A binder for this site on the bacterial ribosomal silencing factor RsfS had to cover aromatic and aliphatic side chains spread over strands, helices and loops, while accommodating the acidic residues beside them. The starting point was an 85-residue helical minibinder. All structures and binding outcomes here were computational estimates, and none was measured.

Target sequence: MNVEEKAKRCAELAGDYKAEQIVLLNVQGLCSYADYFVICSGRSTRQVQGIADHIEQEMKKHGIRPLGVEGLREGHWVLMDYDDVIVHIFYEPIREIYDLEGLWIDAKTEYLSTVQG

Starting binder: SLNKLVVSMIEAMMAKNPDPEDLETKEKVEHYLVRANFLILDAENAKEGYENSKEDYSKDIEEVKEMIEKLKKYKKELEERLKEL

The binder's first helix lay across the target's strands, and its second met the target's helical Ile94, Ile97 and Tyr98. Each step made swaps in the reference, the best design up to that point. Below, residues are the binder's unless assigned to the target.

Step 1 put lysine in place of Leu2, tyrosine in place of His31 and alanine in place of Phe38. Leu2 had touched target Val69, Glu70, Leu79 and Asp81; His31, target Ile97; and Phe38, target His76, Ile94 and Tyr98. The predicted verdict was strongly unfavorable. The binder could not be placed reliably, perhaps because both helices had lost hydrophobic packing.

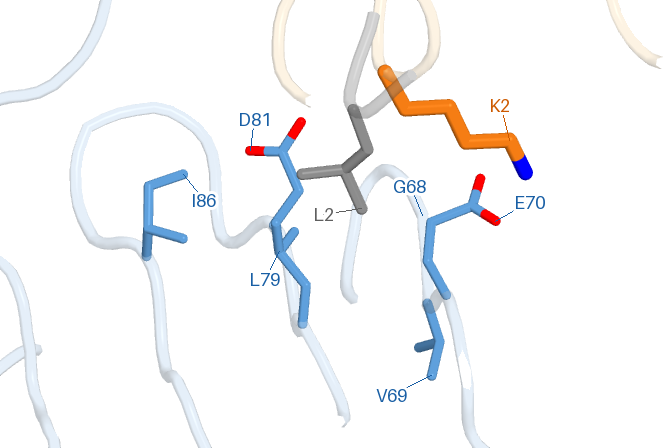
Lysine (orange) in place of Leu2 (gray), with target residues in blue, including Val69, Glu70 and Leu79. The close-ups each come from a single predicted structure, whose polar contacts are dashed; the discussion ignores those that don't recur across predictions.

Step 2 tried tryptophan in place of Leu5, valine in place of Ala12 and leucine in place of Arg35. Leu5 had rested on target Tyr33 and Ile86, and Ala12 on target Leu103, while Arg35 had hydrogen-bonded to the backbone of target Ile97 and Tyr98. Once these swaps were introduced, the modelled interaction weakened. Trp5 reached target Phe37, Trp77 and His88, but Met9 lost those same partners, and Leu35 lacked arginine's hydrogen bonds. The large ring seemed to displace existing packing.

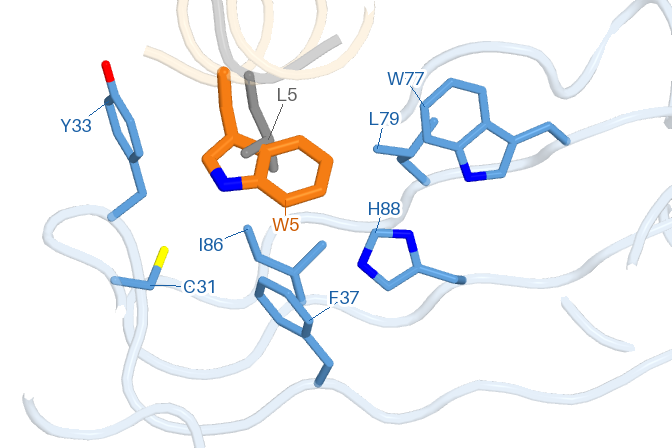
Tryptophan in place of Leu5, with target Tyr33, Phe37, Trp77 and His88.

Step 3 placed phenylalanine in place of Ala12, leucine in place of Phe38 and valine in place of Asp42, which had touched target Trp77 and hydrogen-bonded to target Tyr98. According to the prediction, this variant bound far worse than the reference. No dependable arrangement of the complex emerged to show which swap was responsible.

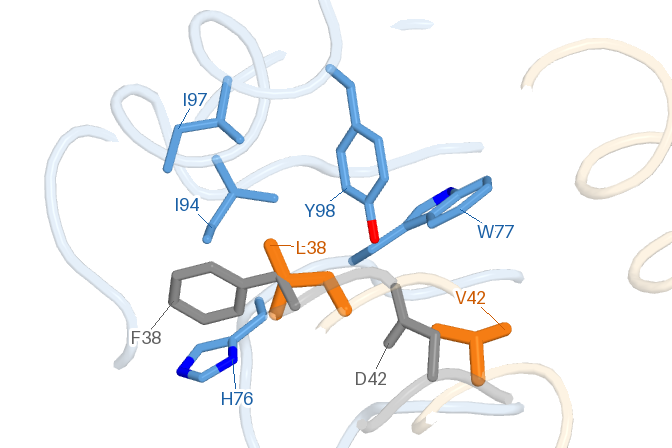
Leucine in place of Phe38 and valine in place of Asp42, with target Trp77 and Tyr98.

Step 4 combined phenylalanine in place of Lys4, which had leaned on target Tyr33, with tryptophan in place of Arg35 and serine in place of Phe38. In the model, the combination seemed highly unfavorable to binding. The binder's position became uncertain, possibly because neighboring holds on the target's helix were altered together.

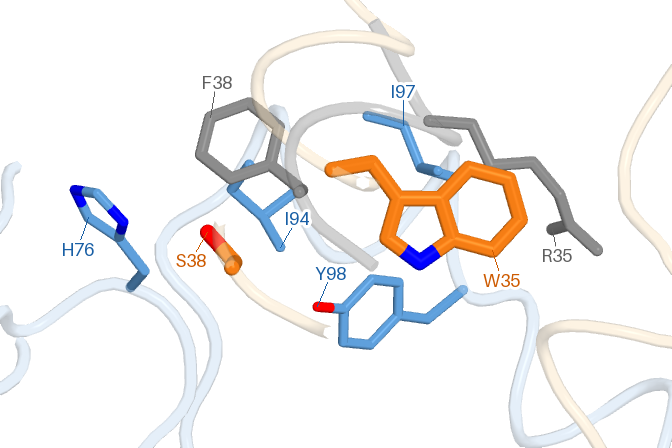
Serine in place of Phe38 and tryptophan in place of Arg35, with target Ile94, Ile97 and Tyr98.

Step 5 introduced isoleucine in place of Val34, leucine in place of Phe38 and glutamate in place of Lys59. Val34 had touched target Ile97, Phe38 had made a backbone hydrogen bond with target Tyr98, and Lys59 had no steady partner. The computed verdict was stabilizing, and this became the reference. Ile34 and Leu38 kept their predecessors' packing partners, although positions 38 and 39 lost backbone bonds to target Tyr98. A better aliphatic fit was plausible, and Leu38 alone now looked an unlikely explanation for step 3.

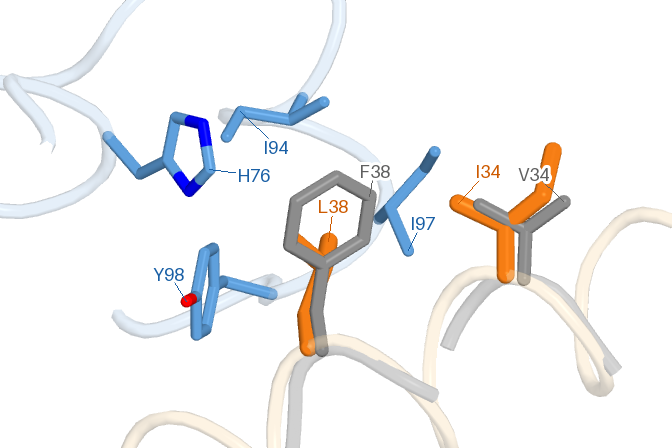
Leucine in place of Phe38 and isoleucine in place of Val34, with target Ile94, Ile97 and Tyr98.

Step 6 put methionine in place of Ser8, valine in place of His31 and isoleucine in place of Leu39. Ser8 had grazed target Tyr33, and Leu39 had lain against target Tyr98. For these swaps, the prediction was unfavorable. Met8 packed against target Tyr33 and Trp104, but positions 31 and 34 left target Ile97, Ile39 only brushed target Tyr98, and Arg35 and Asn45 lost hydrogen bonds. Losses along the second helix probably outweighed the gain.

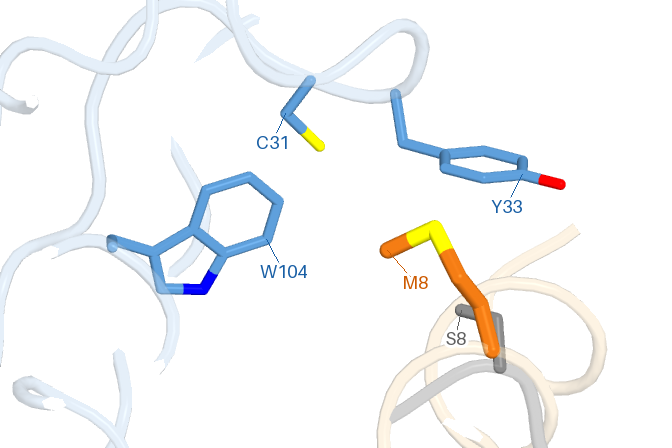
Methionine in place of Ser8, with target Cys31, Tyr33 and Trp104.

Step 7 restored phenylalanine in place of Leu38, which had sat against target His76, Ile94 and Tyr98. With the ring back, the predicted interaction weakened. The backbone bond to target Tyr98 returned, but Asp42 stopped packing on that tyrosine. This isolated a preference for leucine, perhaps because it left its neighbor more room.

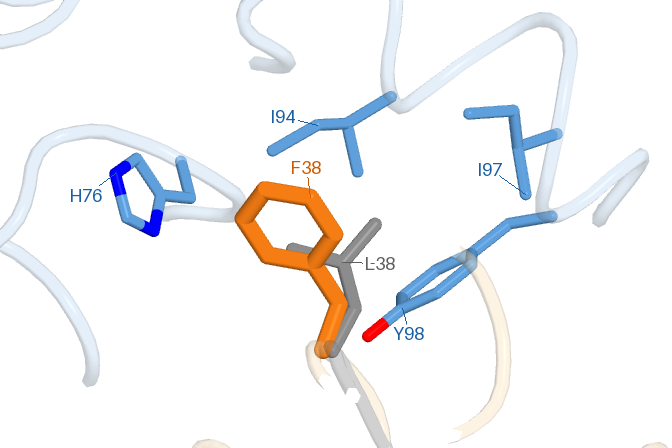
Phenylalanine in place of Leu38, with target His76, Ile94 and Tyr98.

Step 8 tried phenylalanine in place of both Met9 and Arg35, with tryptophan in place of Lys16. Met9 had nestled among target Phe37, Trp77, His88 and Leu100, and Lys16 had touched target Leu103. The variant was predicted to bind worse than the reference. The rings kept the old packing, and Phe9 added target Leu79, but arginine's hydrogen bonds disappeared. Extra bulk apparently did not compensate.

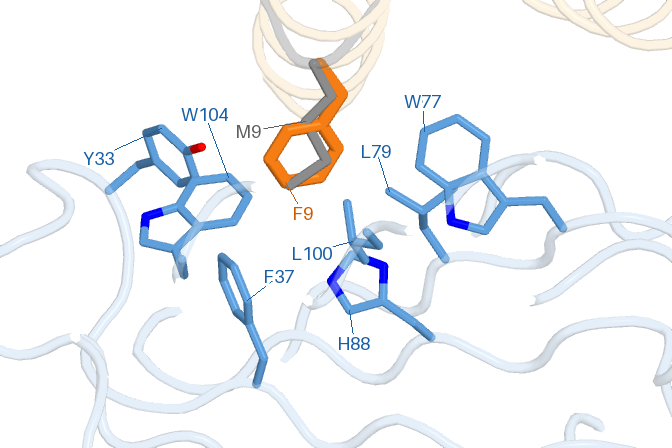
Phenylalanine in place of Met9, with target Phe37, Trp77, Leu79 and His88.

Step 9 put leucine in place of His31, a neighbor of target Ile97. The swap appeared unfavorable to modelled binding. Leu31 still touched that isoleucine, but Ile34 no longer did, and Asp42 lost its packing on target Tyr98. Leucine may have shifted the seating of the helix.

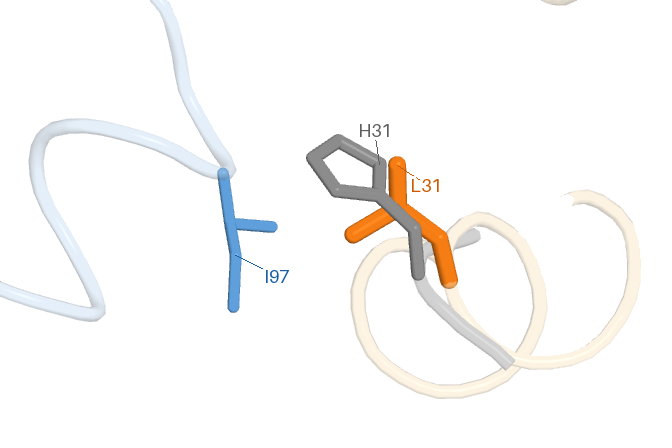
Leucine in place of His31, with target Ile97.

Step 10 introduced aspartate in place of Asn17, a loop residue without lasting target contact. The change was computed to stabilize binding and entered the reference. Asp17 found no steady partner either, so contacts did not explain the gain.

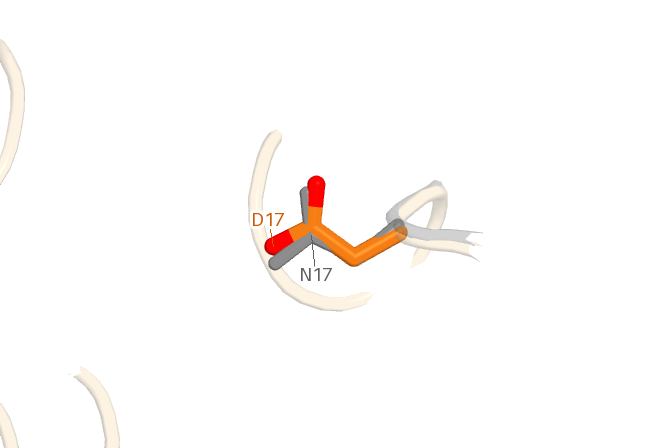
Aspartate in place of Asn17, with no target residue close enough to draw.

Step 11 combined arginine in place of Asn3, which had skimmed target Glu70, with isoleucine in place of His31 and methionine in place of Asp42. Taken together, they drew a strongly unfavorable prediction. Arg3 formed a salt bridge with target Glu70, but Ile31 scarcely reached target Ile97, Met42 lost target Tyr98, and Met9 lost target Phe37. The new ion pair was probably worth less than these contacts.

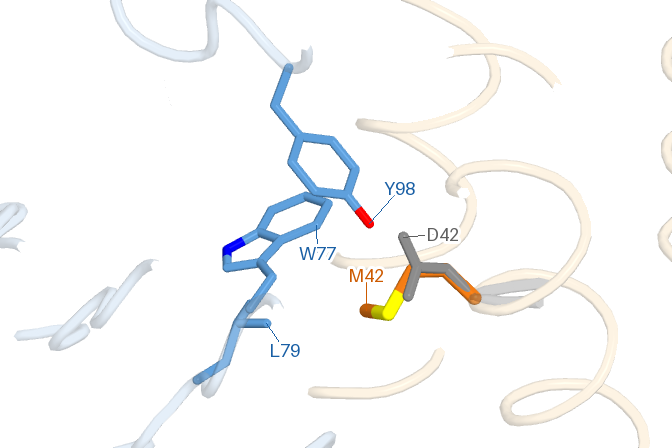
Methionine in place of Asp42, with target Trp77, Leu79 and Tyr98.

Step 12 tried lysine in place of Glu21, in a loop off the interface. Once it was introduced, predicted binding remained about the same, and the reference was retained. Lys21 also made no steady contact, which may be why the charge reversal mattered little.

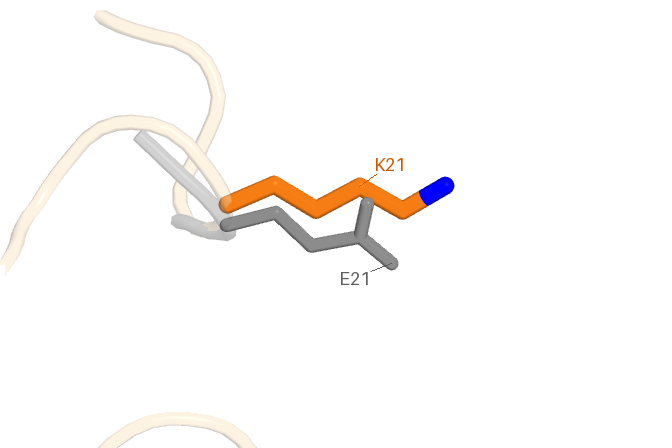
Lysine in place of Glu21, with no target residue nearby.

Step 13 put serine in place of Leu38, then resting on target Ile94 and Tyr98. According to the prediction, this variant bound worse than the reference. Ser38 hydrogen-bonded to target Tyr98 but lost target Ile94, suggesting that polar bonds could not replace nonpolar coverage here.

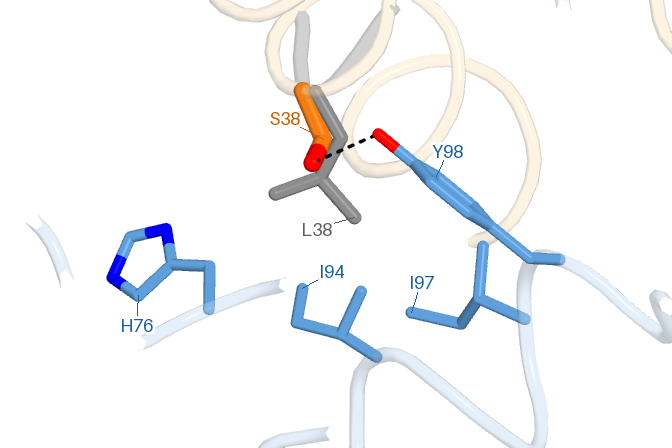
Serine in place of Leu38, with target His76, Ile94 and Tyr98.

Step 14 introduced arginine in place of Leu2, valine in place of Ala12 and alanine in place of Met13. Leu2 had covered the target's strands, and Met13 had touched target Tyr98, Leu100 and Leu103. The set seemed very damaging to computed binding. No trustworthy complex resulted, so lost hydrophobic packing was only a plausible cause.

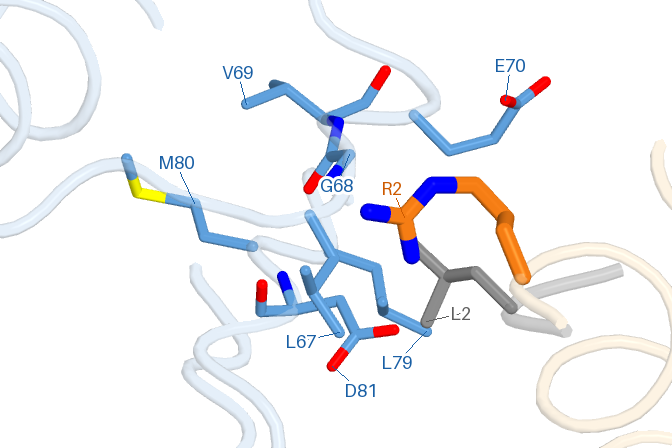
Arginine in place of Leu2, with target Val69, Glu70, Leu79 and Asp81.

Step 15 tried glutamate in place of Leu5, arginine in place of Lys16 and proline in place of Asp42. Lys16 had touched target Leu103 and hydrogen-bonded to the backbone of target Gly102. The modelled verdict was destabilizing. Arg16 preserved those contacts, but Glu5 lost target Ile86 and Pro42 lost target Tyr98. Charge on a hydrophobic patch and proline within a helix were both likely liabilities.

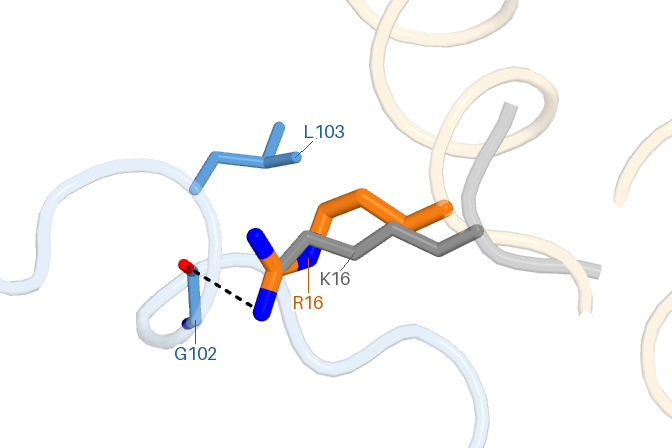
Arginine in place of Lys16, with target Gly102 and Leu103.

Step 16 put lysine in place of Glu24, leucine in place of Ala43 and glutamate in place of Lys73, none of which had steadily touched RsfS. The predicted verdict was favorable, and this became the reference. The new residues also stayed off the target, while Met9 gained target Leu103 and Ile10 gained target Trp77. Any effect was presumably indirect, and no single swap could be credited.

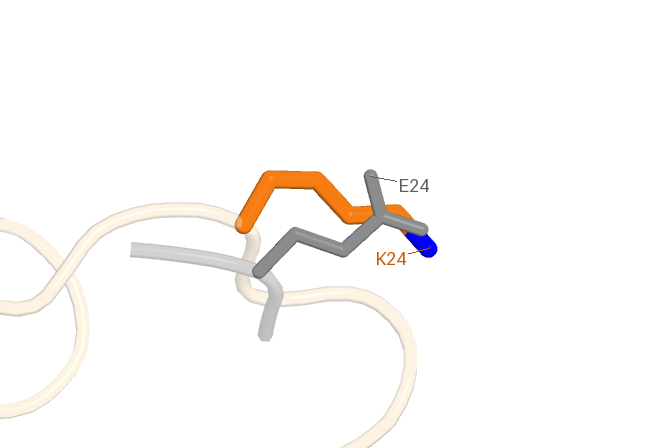
Lysine in place of Glu24, with no target residue within drawing range.

Step 17 combined isoleucine in place of Lys16, glutamine in place of Arg35 and lysine in place of Leu41, which had brushed target Glu74 and His76. Once these were introduced, the predicted interaction weakened sharply. Ile16 and Lys41 made no steady contact, and Gln35 bonded to the backbone of target Ile97 but no longer to that of target Tyr98. Reduced packing by Val6, Met9 and Ile10 suggested a wider loosening.

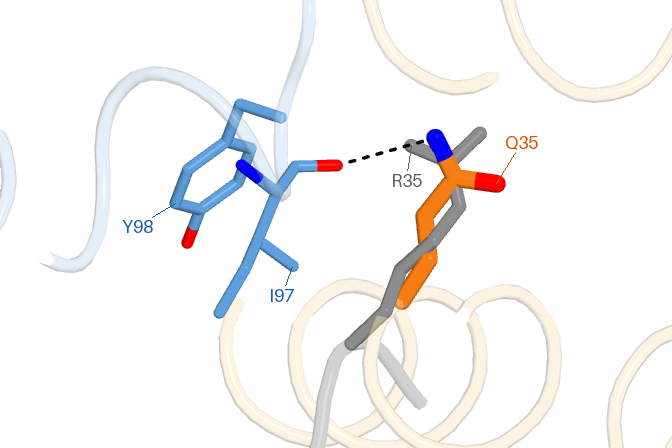
Glutamine in place of Arg35, with target Ile97 and Tyr98.

The best design came from step 16 and carried Asp17, Lys24, Ile34, Leu38, Leu43, Glu59 and Glu73. It was predicted to bind far better than the start, with a confidently modelled interface.

Final binder: SLNKLVVSMIEAMMAKDPDPEDLKTKEKVEHYLIRANLLILDLENAKEGYENSKEDYSEDIEEVKEMIEKLKEYKKELEERLKEL

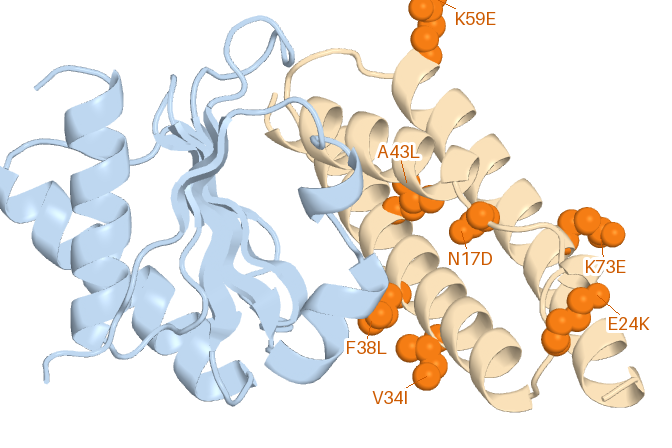
The final complex, with the target pale blue, the binder pale orange and side chains changed from the start as orange spheres.

Overall, the predictions favored an aliphatic face on the first helix, with Leu2, Leu5, Val6, Met9 and Ile10 over the target's strands, and Ala12, Met13 and Lys16 against target Leu103. On the second helix they favored His31 and Ile34 beside target Ile97, Arg35 bonding to the target backbone, Leu38, Leu39 and Asp42 around target Tyr98, and Asn45 bonding to target Glu74. Single swaps gave the clearest preferences: leucine over phenylalanine or serine at 38, histidine over leucine at 31, and aspartate over asparagine at 17, off the interface. Combined swaps argued more tentatively against charging positions 2 and 5, crowding the first helix with aromatic rings, or giving up the hydrogen bonds of Arg35 and Asp42.